# Fitting an antibody to the charged surface of cystatin A

How does one binding site accommodate acid, base and grease at once? Our target, cystatin A, posed that problem with a helix rich in glutamates, hydrophobic patches nearby, and a polar loop carrying an arginine. Covering such groups strips away water, and an antibody has to offer something in return. All the structures and binding effects here were computed, and none was measured.

The target sequence was: MMPGGLTEAKPATPEIQEIANEVKPQLEEQTNQSFEEFEAVEYKTQVVAGINYYIKVRVGHNTYIHMKIFKPLPQQRQSLTLTGYQTDKSKEDELTGF

The starting antibody Fv was: VH: QVQLVQSGAEVKKPGSSVKVSCKASGGSISVYPIHWVRQAPGQGLEWMGEIWAGAISTDYNQRFKGRVTITADESTSTAYMELSSLRSEDTAVYYCARARLLTLIYRIEIWGQGTLVTVSS VL: DIVMTQTPLSLSVTPGQPASISCRSSQSLLNSNGNNLLHWYLQKPGQSPQLLIYEASNRFSGVPDRFSGSGSGTDFTLKISRVEAEDVGVYYCMQNLQSPYTFGQGTKLEIK

Modelled complex:
Amino acid sequence: MMPGGLTEAKPATPEIQEIANEVKPQLEEQTNQSFEEFEAVEYKTQVVAGINYYIKVRVGHNTYIHMKIFKPLPQQRQSLTLTGYQTDKSKEDELTGF
Amino acid sequence: QVQLVQSGAEVKKPGSSVKVSCKASGGSISVYPIHWVRQAPGQGLEWMGEIWAGAISTDYNQRFKGRVTITADESTSTAYMELSSLRSEDTAVYYCARARLLTLIYRIEIWGQGTLVTVSS
Amino acid sequence: DIVMTQTPLSLSVTPGQPASISCRSSQSLLNSNGNNLLHWYLQKPGQSPQLLIYEASNRFSGVPDRFSGSGSGTDFTLKISRVEAEDVGVYYCMQNLQSPYTFGQGTKLEIK
């Protein structure tokens, strides 16, 4: 996907927090960490054959993780998947396409 | 809590169109799919279609394709369903409903209060 | 279209007694992840439908544990272990495996 399809950052909504929570177990397994704090703060989207969610999640004091989550089009009836993540981010680190 | 609030009841003549609104209060209209379902008096539920505005995706029950148009306006957090060429058989309560993510899969969970549309001469 | 057939279409139950509603689909409702995309809704008199059971057997938040769902593939059952007055209404099964999404005809539950 070309980078030009990524939206501007938007504040997280309750729905974005729900998406973050649903993939949290995958993130915890892949990072071998347990997150007591897991607050979605902002997100970007990218329309593909479905949608990529890029969600910035606060997991501690000035400690953030960027998650990439793919949801296929509804007609495919498939689950969301955690397709990538970037750890050790700060509040100031901008969500990027990865 | 997210709530879906629909526009008020309408009385329409055959051959006209109706546009029902569905405003998401306390949440997003575009992150999860919004569905439209109708129920004729004394009858069961009939799925009309869905919009997933964030993915720029719509899907219609073929029974209504050509007469139904589903849209969304993210700036007002409002979805719309327009049904054209109305017939008396279109007299029904029209519900909007929003999916929610449960176990990584979207399911219809939150329903609006319904909008009665009466089509009579 | 996937046809959803409910039996019975009407059920009259003495309070405190069990109730059972069957839903059969014209084709399997298992998706590629092994989930049954079959859901149960209750529409109480004068109200919008509300989700009771999702993916055949999972109770939605706030639903009393006297409600249970079972089944897989094409045959599904909703059970109420002890019917209460507040359980009256019309019960619908619904599939969202394939567009168009379809509902069963509904089962009206009444108290004797």
């Amino acid at each position: 996907m070309m980078p030009g399809g990524l939206t501007e950052a938007k504040p997280a909504t309750p729905e974005i927090q729900e998406i973050a929570n649903e993939v949290k177990p995958q993130l915890e397994e892949q990072t071998n960490q347990s997150f007591e704090e897991f607050e979605a703060v902002e997100y970007k989207t990218q329309v593909v054959a479905g949608i990529n969610y890029y969600i910035k999640v606060r997991v501690g004091h000035n400690t953030y993780i960027h998650m990439k989550i793919f949801k296929p089009l509804p007609q495919q009836r498939q689950s969301l998947t955690l397709t990538g993540y970037q750890t050790d981010k700060s509040k100031e680190d901008e969500l990027t396409g990865f | 809590q997210v709530q879906l609030v629909q526009s008020g009841a309408e009385v329409k003549k055959p051959g006209s169109s109706v546009k029902v609104s569905c405003k998401a209060s306390g949440g997003s209209i575009s992150v999860y799919p919004i569905h439209w379902v109708r129920q004729a008096p004394g009858q069961g539920l009939e799925w009309m279609g869905e919009i997933w505005a964030g993915a720029i995706s719509t899907d219609y029950n073929q029974r209504f394709k050509g007469r139904v148009t589903i849209t969304a306006d993210e700036s007002t957090s409002t979805a719309y369903m327009e049904l054209s060429s109305l017939r008396s058989e279109d007299t029904a309560v029209y519900y909007c409903a929003r999916a929610r993510l449960l176990t990584l899969i979207y399911r219809i969970e939150i329903w609006g209060q319904g909008t009665l549309v009466t089509v009579s001469s | 279209d996937i046809v959803m057939t409910q039996t019975p279409l009407s059920l009259s139950v003495t309070p405190g007694q069990p109730a059972s509603i069957s839903c059969r689909s014209s084709q399997s409702l298992l998706n590629s992840n092994g989930n049954n995309l079959l859901h149960w809704y209750l529409q109480k008199p004068g109200q919008s439908p509300q989700l009771l059971i999702y993916e055949a057997s999972n109770r939605f938040s706030g639903v009393p544990d006297r409600f249970s769902g079972s089944g897989s593939g094409t045959d599904f059952t909703l059970k109420i272990s002890r019917v209460e007055a507040e359980d009256v209404g019309v019960y619908y099964c619904m599939q969202n495996l394939q567009s168009p999404y379809t509902f069963g005809q509904g089962t009206k539950l009444e108290i004797k």

We numbered each chain sequentially. In the starting model, heavy-chain CDR-H1 and CDR-H3 met the target's helix at Glu15, Glu18 and Glu22, while CDR-H2 lay against its Val47 and Ile51. The light chain faced the target's loop around Arg77.

## Design 1

Heavy-chain T103G + light-chain N96D was predicted to boost binding greatly. Light-chain Asn96 had made a backbone hydrogen bond to the target's Arg77, whereas aspartate formed a salt bridge with it. In CDR-H3, Thr103 had grazed the target's Glu22, and glycine instead brushed the Arg77 loop. Charge pairing was a plausible contributor, though the two effects could not be separated. Both substitutions were carried forward.

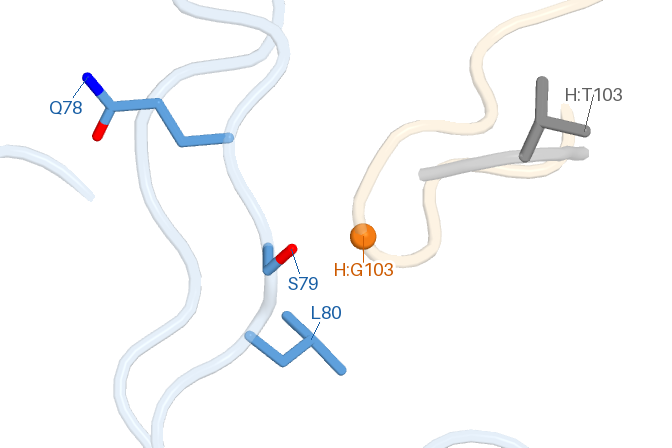
Heavy-chain T103G is shown near target Gln78, Ser79 and Leu80, with the old residue overlaid in gray, the new in orange and the target in blue. Throughout, dashed lines are the polar contacts of just the one model drawn; the text counts only contacts that most of the models share.

## Design 2

Heavy-chain I56G + G103S sharply diminished predicted binding relative to the best design so far. Ile56 in CDR-H2 had rested against the target's Val47, and glycine kept no stable contact. Heavy-chain Ser103, like the glycine before it, only skimmed the target. Lost hydrophobic packing seemed a likely cause, although either substitution could have mattered.

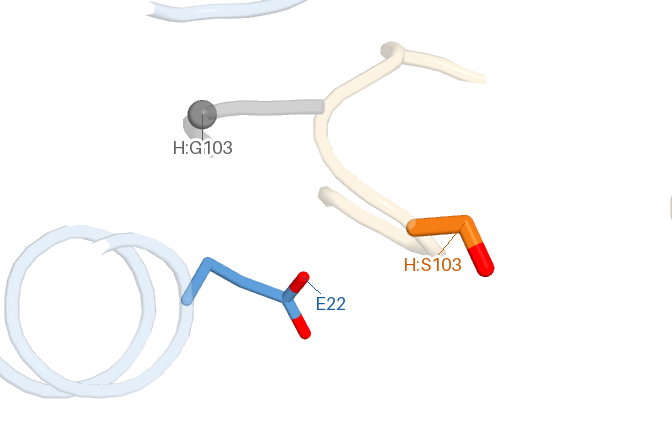
Heavy-chain G103S is shown near target Glu22, with the old binder overlaid on the new pose.

## Design 3

With heavy-chain G27N, binding was predicted to diminish greatly. Both residues made only glancing contact with the target's Glu15, but the pose shifted. Heavy-chain Ser28 lost its hold on the target's Thr13 and Glu15, and heavy-chain Glu74 lost its salt bridge to the target's Lys10. Perhaps glycine allowed a CDR-H1 shape that positioned its neighbors.

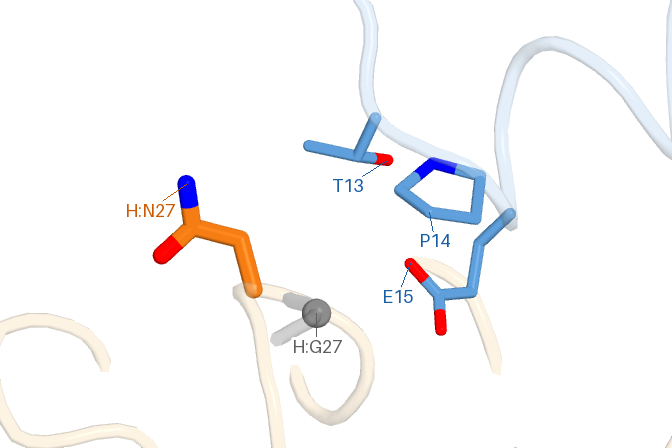
Heavy-chain G27N appears beside target Thr13, Pro14 and Glu15.

## Design 4

Next came heavy-chain R98N + light-chain D96N, which was predicted to diminish binding severely. Heavy-chain Arg98 had paired with the target's Glu15, and light-chain Asp96 with its Arg77. The variant could not be placed reliably, so its contacts were unknown, but neutral asparagines could supply neither salt bridge.

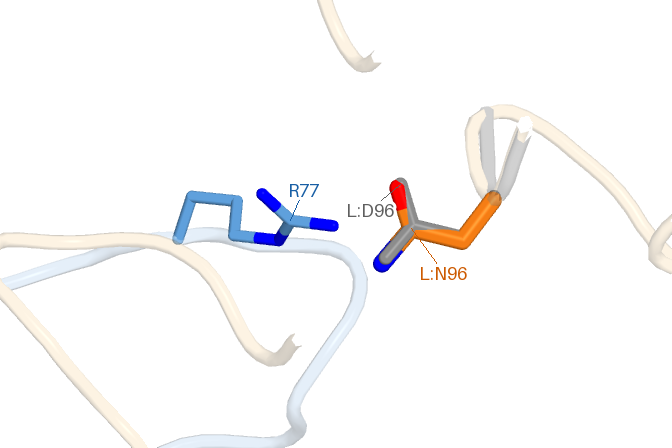
Light-chain D96N is laid onto the earlier pose beside target Arg77.

## Design 5

Heavy-chain V31A + Y32H, in CDR-H1, greatly diminished modelled binding. Valine had packed against the target's Glu15 and Ile16, while tyrosine lay on its Glu15 and hydrogen-bonded to its Glu18. No trustworthy pose emerged for the variant. The smaller side chains may have covered the helix too poorly.

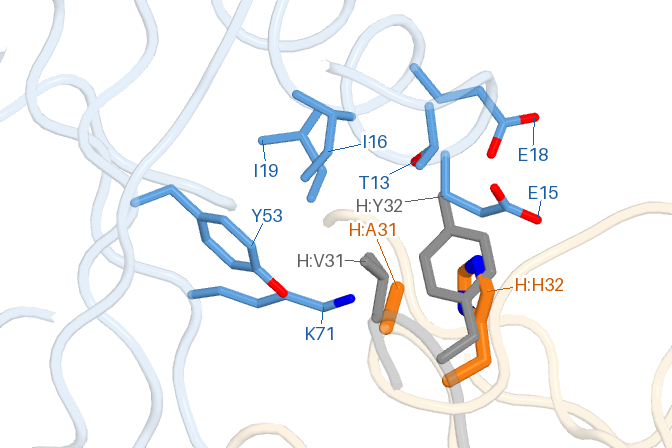
Heavy-chain V31A + Y32H is drawn with target residues including Glu15, Ile16 and Glu18.

## Design 6

For heavy-chain V31N + Y32M, the prediction was greatly diminished binding, and the binding geometry was unresolved. Asparagine put a polar group where valine had met the target's Ile16, and methionine lacked a hydroxyl to offer its Glu18. Either mismatch could have been responsible.

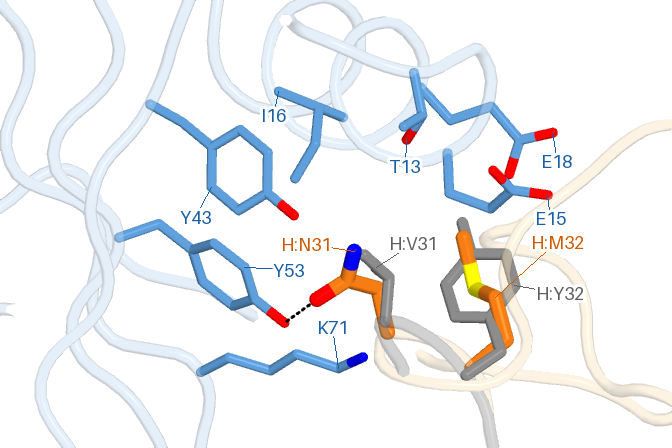
Heavy-chain V31N + Y32M appears with target residues including Glu15, Ile16 and Glu18.

## Design 7

Light-chain N31H was predicted to boost binding. This CDR-L1 asparagine had scarcely reached the target's Arg77. Histidine packed against that arginine and hydrogen-bonded to the backbone of the target's Gln75, while light-chain Asp96 added a backbone hydrogen bond to Arg77. A flat, polar ring apparently suited a spot that offered both packing and hydrogen bonding. This became the best design so far.

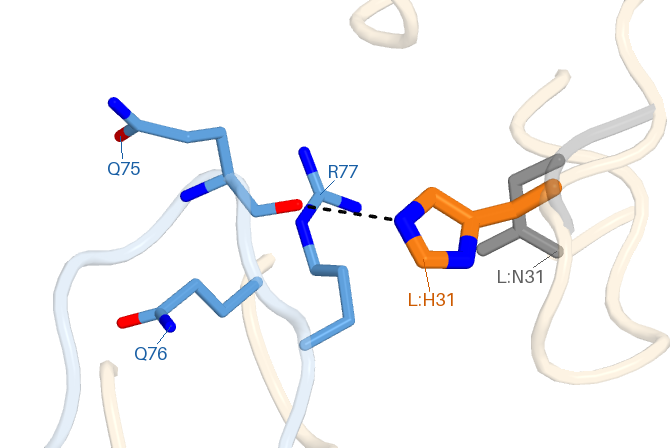
Light-chain N31H is shown with target Gln75, Gln76 and Arg77.

## Design 8

Light-chain L37F diminished predicted binding. Leucine and phenylalanine both leaned on the target's Arg77, but with phenylalanine, light-chain Asp96 lost its salt bridge and light-chain His31 its hydrogen bond. The larger ring probably disturbed the arrangement around the arginine.

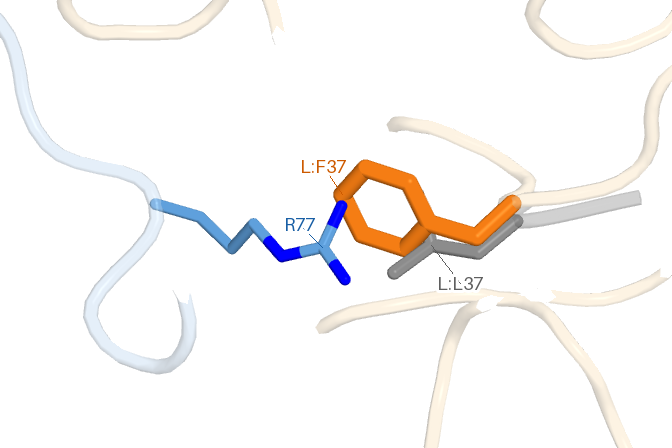
Light-chain L37F sits beside target Arg77.

## Design 9

Heavy-chain Y32R was expected to diminish binding greatly. Tyrosine had engaged the target's Glu15 and Glu18, and the arginine variant gave no dependable pose. You might think a positive charge would suit two glutamates, but the ring's shape and hydroxyl seemed to matter more.

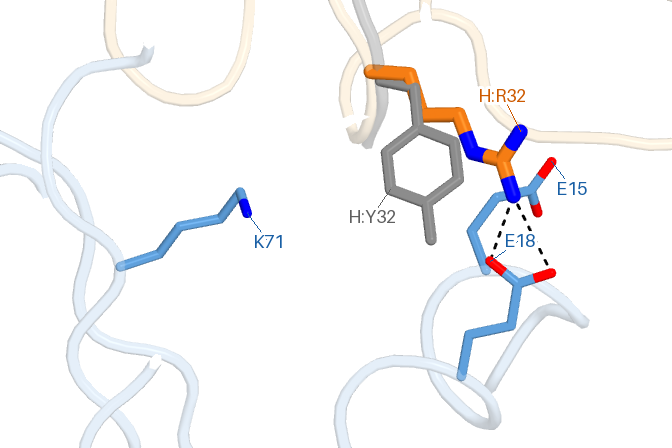
Heavy-chain Y32R is drawn with target Glu15, Glu18 and Lys71.

## Design 10

Under heavy-chain I56G + R100F, computed binding diminished steeply. Glycine gave up isoleucine's packing on the target's Met1, Pro3 and Val47. Phenylalanine replaced a salt bridge to the target's Glu18 with a faint touch. A hydrophobic contact and a charge pair vanished together, so neither could be blamed alone.

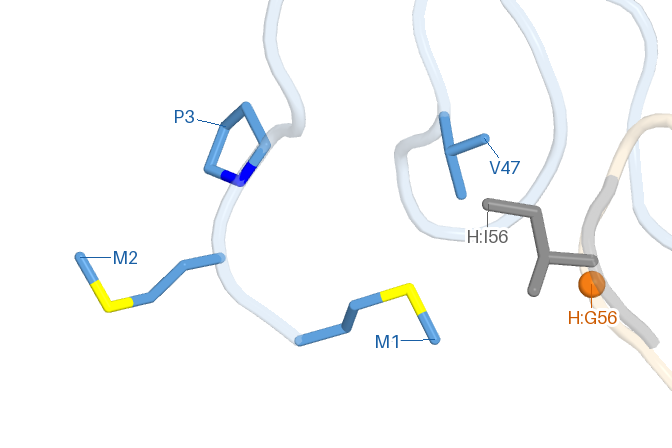
Heavy-chain I56G appears near target Met1, Met2, Pro3 and Val47.

## Design 11

Heavy-chain S28A + light-chain N33R was predicted to diminish binding greatly. Alanine preserved serine's contacts with the target's Thr13 and Glu15. The new arginine packed on the target's Arg77 and hydrogen-bonded to its backbone, where asparagine had hardly reached, but light-chain His31 lost its bond to the target's Gln75. Crowding two positive charges may have outweighed the added contacts, though a cost from alanine remained possible.

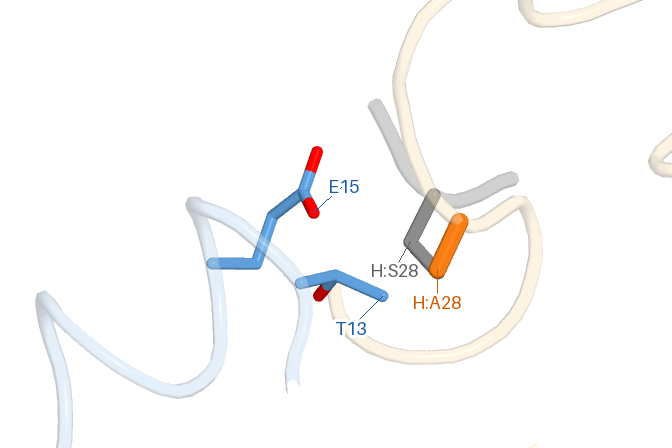
Heavy-chain S28A is shown beside target Thr13 and Glu15.

## Design 12

Heavy-chain L102Y strongly diminished predicted binding. This CDR-H3 leucine had nestled among the target's Glu18, Ile19 and Leu80, whereas tyrosine found no lasting contact. Next door, heavy-chain Leu101 let go of the target's Lys71 and Pro74. The ring was presumably too large for the space and displaced the loop.

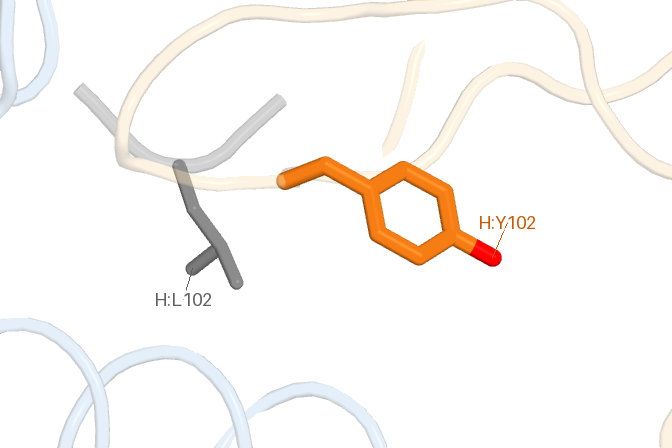
Heavy-chain L102Y is shown with the old binder overlaid on the new pose.

## Design 13

With heavy-chain G27P + light-chain N33V, modelled binding diminished greatly. Proline gained packing on the target's Thr13, while valine lost asparagine's marginal contact with its Arg77. Heavy-chain Ser28, Val31 and Ile56 each shed a contact. A rigid proline might have distorted CDR-H1, but its effect was not isolated.

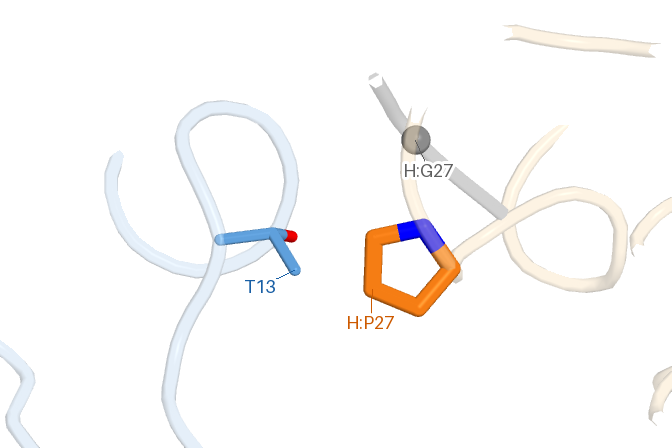
Heavy-chain G27P appears near target Thr13, with the old binder overlaid on the new pose.

## Design 14

Heavy-chain L101N was predicted to boost binding. Asparagine kept leucine's backbone hydrogen bond and packing with the target's Lys71 but left its Pro74. Elsewhere, heavy-chain Leu104 gained packing on the target's Ser79, and light-chain Asn33 bonded to the backbone of its Arg77. A smaller, polar residue may have let the loops settle better. The substitution was kept.

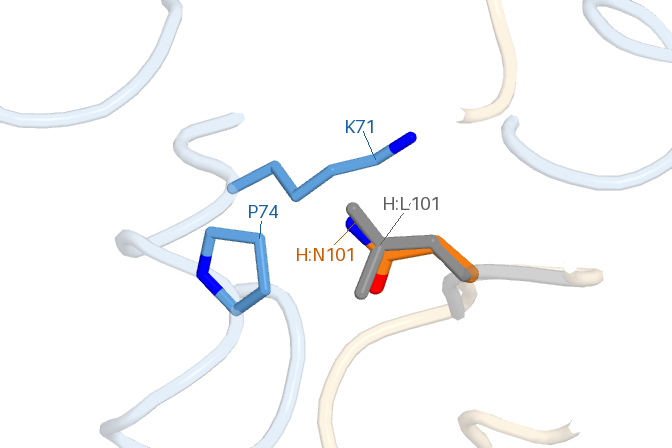
Heavy-chain L101N is drawn with target Lys71 and Pro74.

## Design 15

Light-chain D96S greatly diminished expected binding. Serine retained the backbone hydrogen bond to the target's Arg77 but lost the salt bridge, and light-chain His31 lost its hydrogen bond too. Because this substitution came alone, it argued more directly that the negative charge mattered.

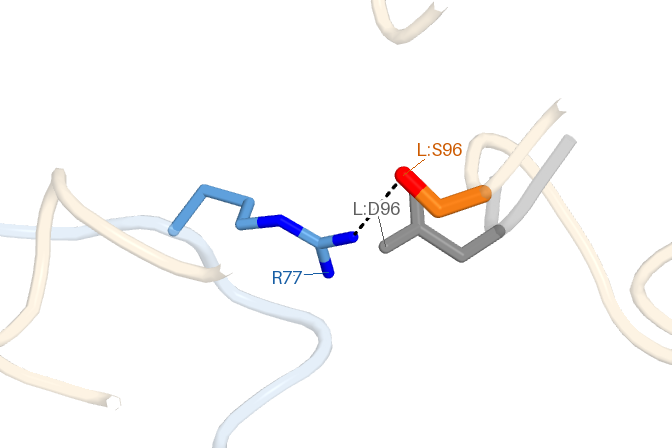
Light-chain D96S is shown beside target Arg77.

## Design 16

Heavy-chain N101I was predicted to diminish binding sharply. Isoleucine kept asparagine's contacts with the target's Lys71 and even added packing on its Pro74, so the contacts did not explain the result. Since leucine had also ranked below asparagine, polarity might have been the advantage here.

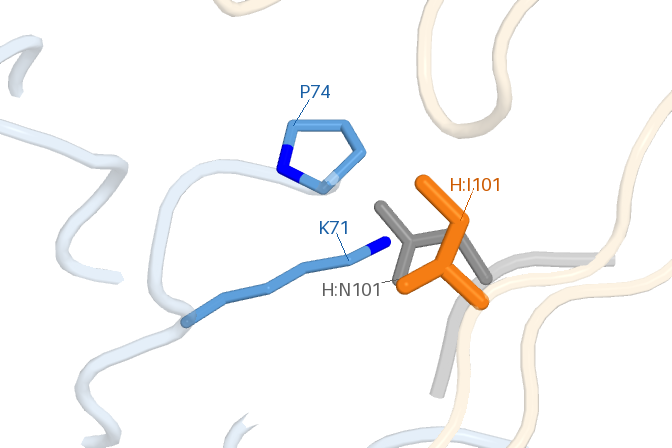
Heavy-chain N101I appears with target Lys71 and Pro74.

## Design 17

With heavy-chain W52V, predicted binding diminished. The CDR-H2 tryptophan had spanned the target's Ile51, Lys71 and Pro74, and valine reached only the proline. New contacts elsewhere, including a hydrogen bond from heavy-chain Glu50 to the target's Gln75, apparently could not replace that broad aromatic surface.

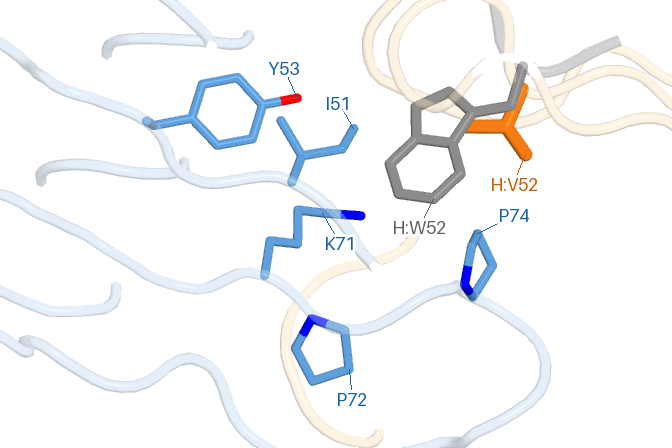
Heavy-chain W52V is drawn with target residues including Ile51, Lys71 and Pro74.

## What the predictions favored

Design 14 was the best overall, combining heavy-chain L101N + T103G with light-chain N31H + N96D. Together these were predicted to boost binding greatly over the start, with a confidently modelled interface.

Its sequence was: VH: QVQLVQSGAEVKKPGSSVKVSCKASGGSISVYPIHWVRQAPGQGLEWMGEIWAGAISTDYNQRFKGRVTITADESTSTAYMELSSLRSEDTAVYYCARARNLGLIYRIEIWGQGTLVTVSS VL: DIVMTQTPLSLSVTPGQPASISCRSSQSLLHSNGNNLLHWYLQKPGQSPQLLIYEASNRFSGVPDRFSGSGSGTDFTLKISRVEAEDVGVYYCMQDLQSPYTFGQGTKLEIK

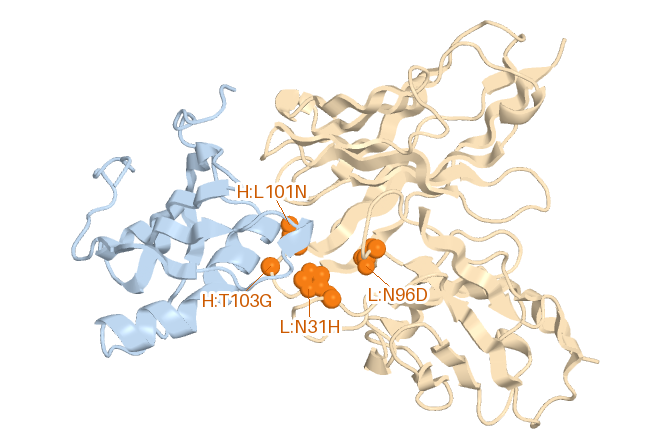
The final complex shows the target in pale blue and the antibody in pale orange, with substituted side chains as orange spheres.

So what did cystatin A ask of a binder? Along its acidic helix, the predictions favored heavy-chain Arg98 and Arg100 for charge pairing, Tyr32 for its ring and hydroxyl, and Val31 and Leu102 for compact packing. Heavy-chain Trp52 and Ile56 covered the hydrophobic surface nearby. The evidence for both arginines, the valine and the isoleucine came only from contacts and paired substitutions.

Around the target's Arg77, the predictions favored a light-chain cradle of acidic Asp96, the polar ring of His31 and aliphatic Leu37. In the heavy-chain loops, they favored polar Asn101, flexible Gly27 and, less certainly, Gly103.

They argued against removing salt bridges, trimming the hydrophobic side chains of CDR-H2, swapping the well-fitted leucines for aromatic rings and, more tentatively, placing a positive charge beside the target's Arg77. A new contact was no guarantee of better predicted binding, especially when neighboring residues lost theirs.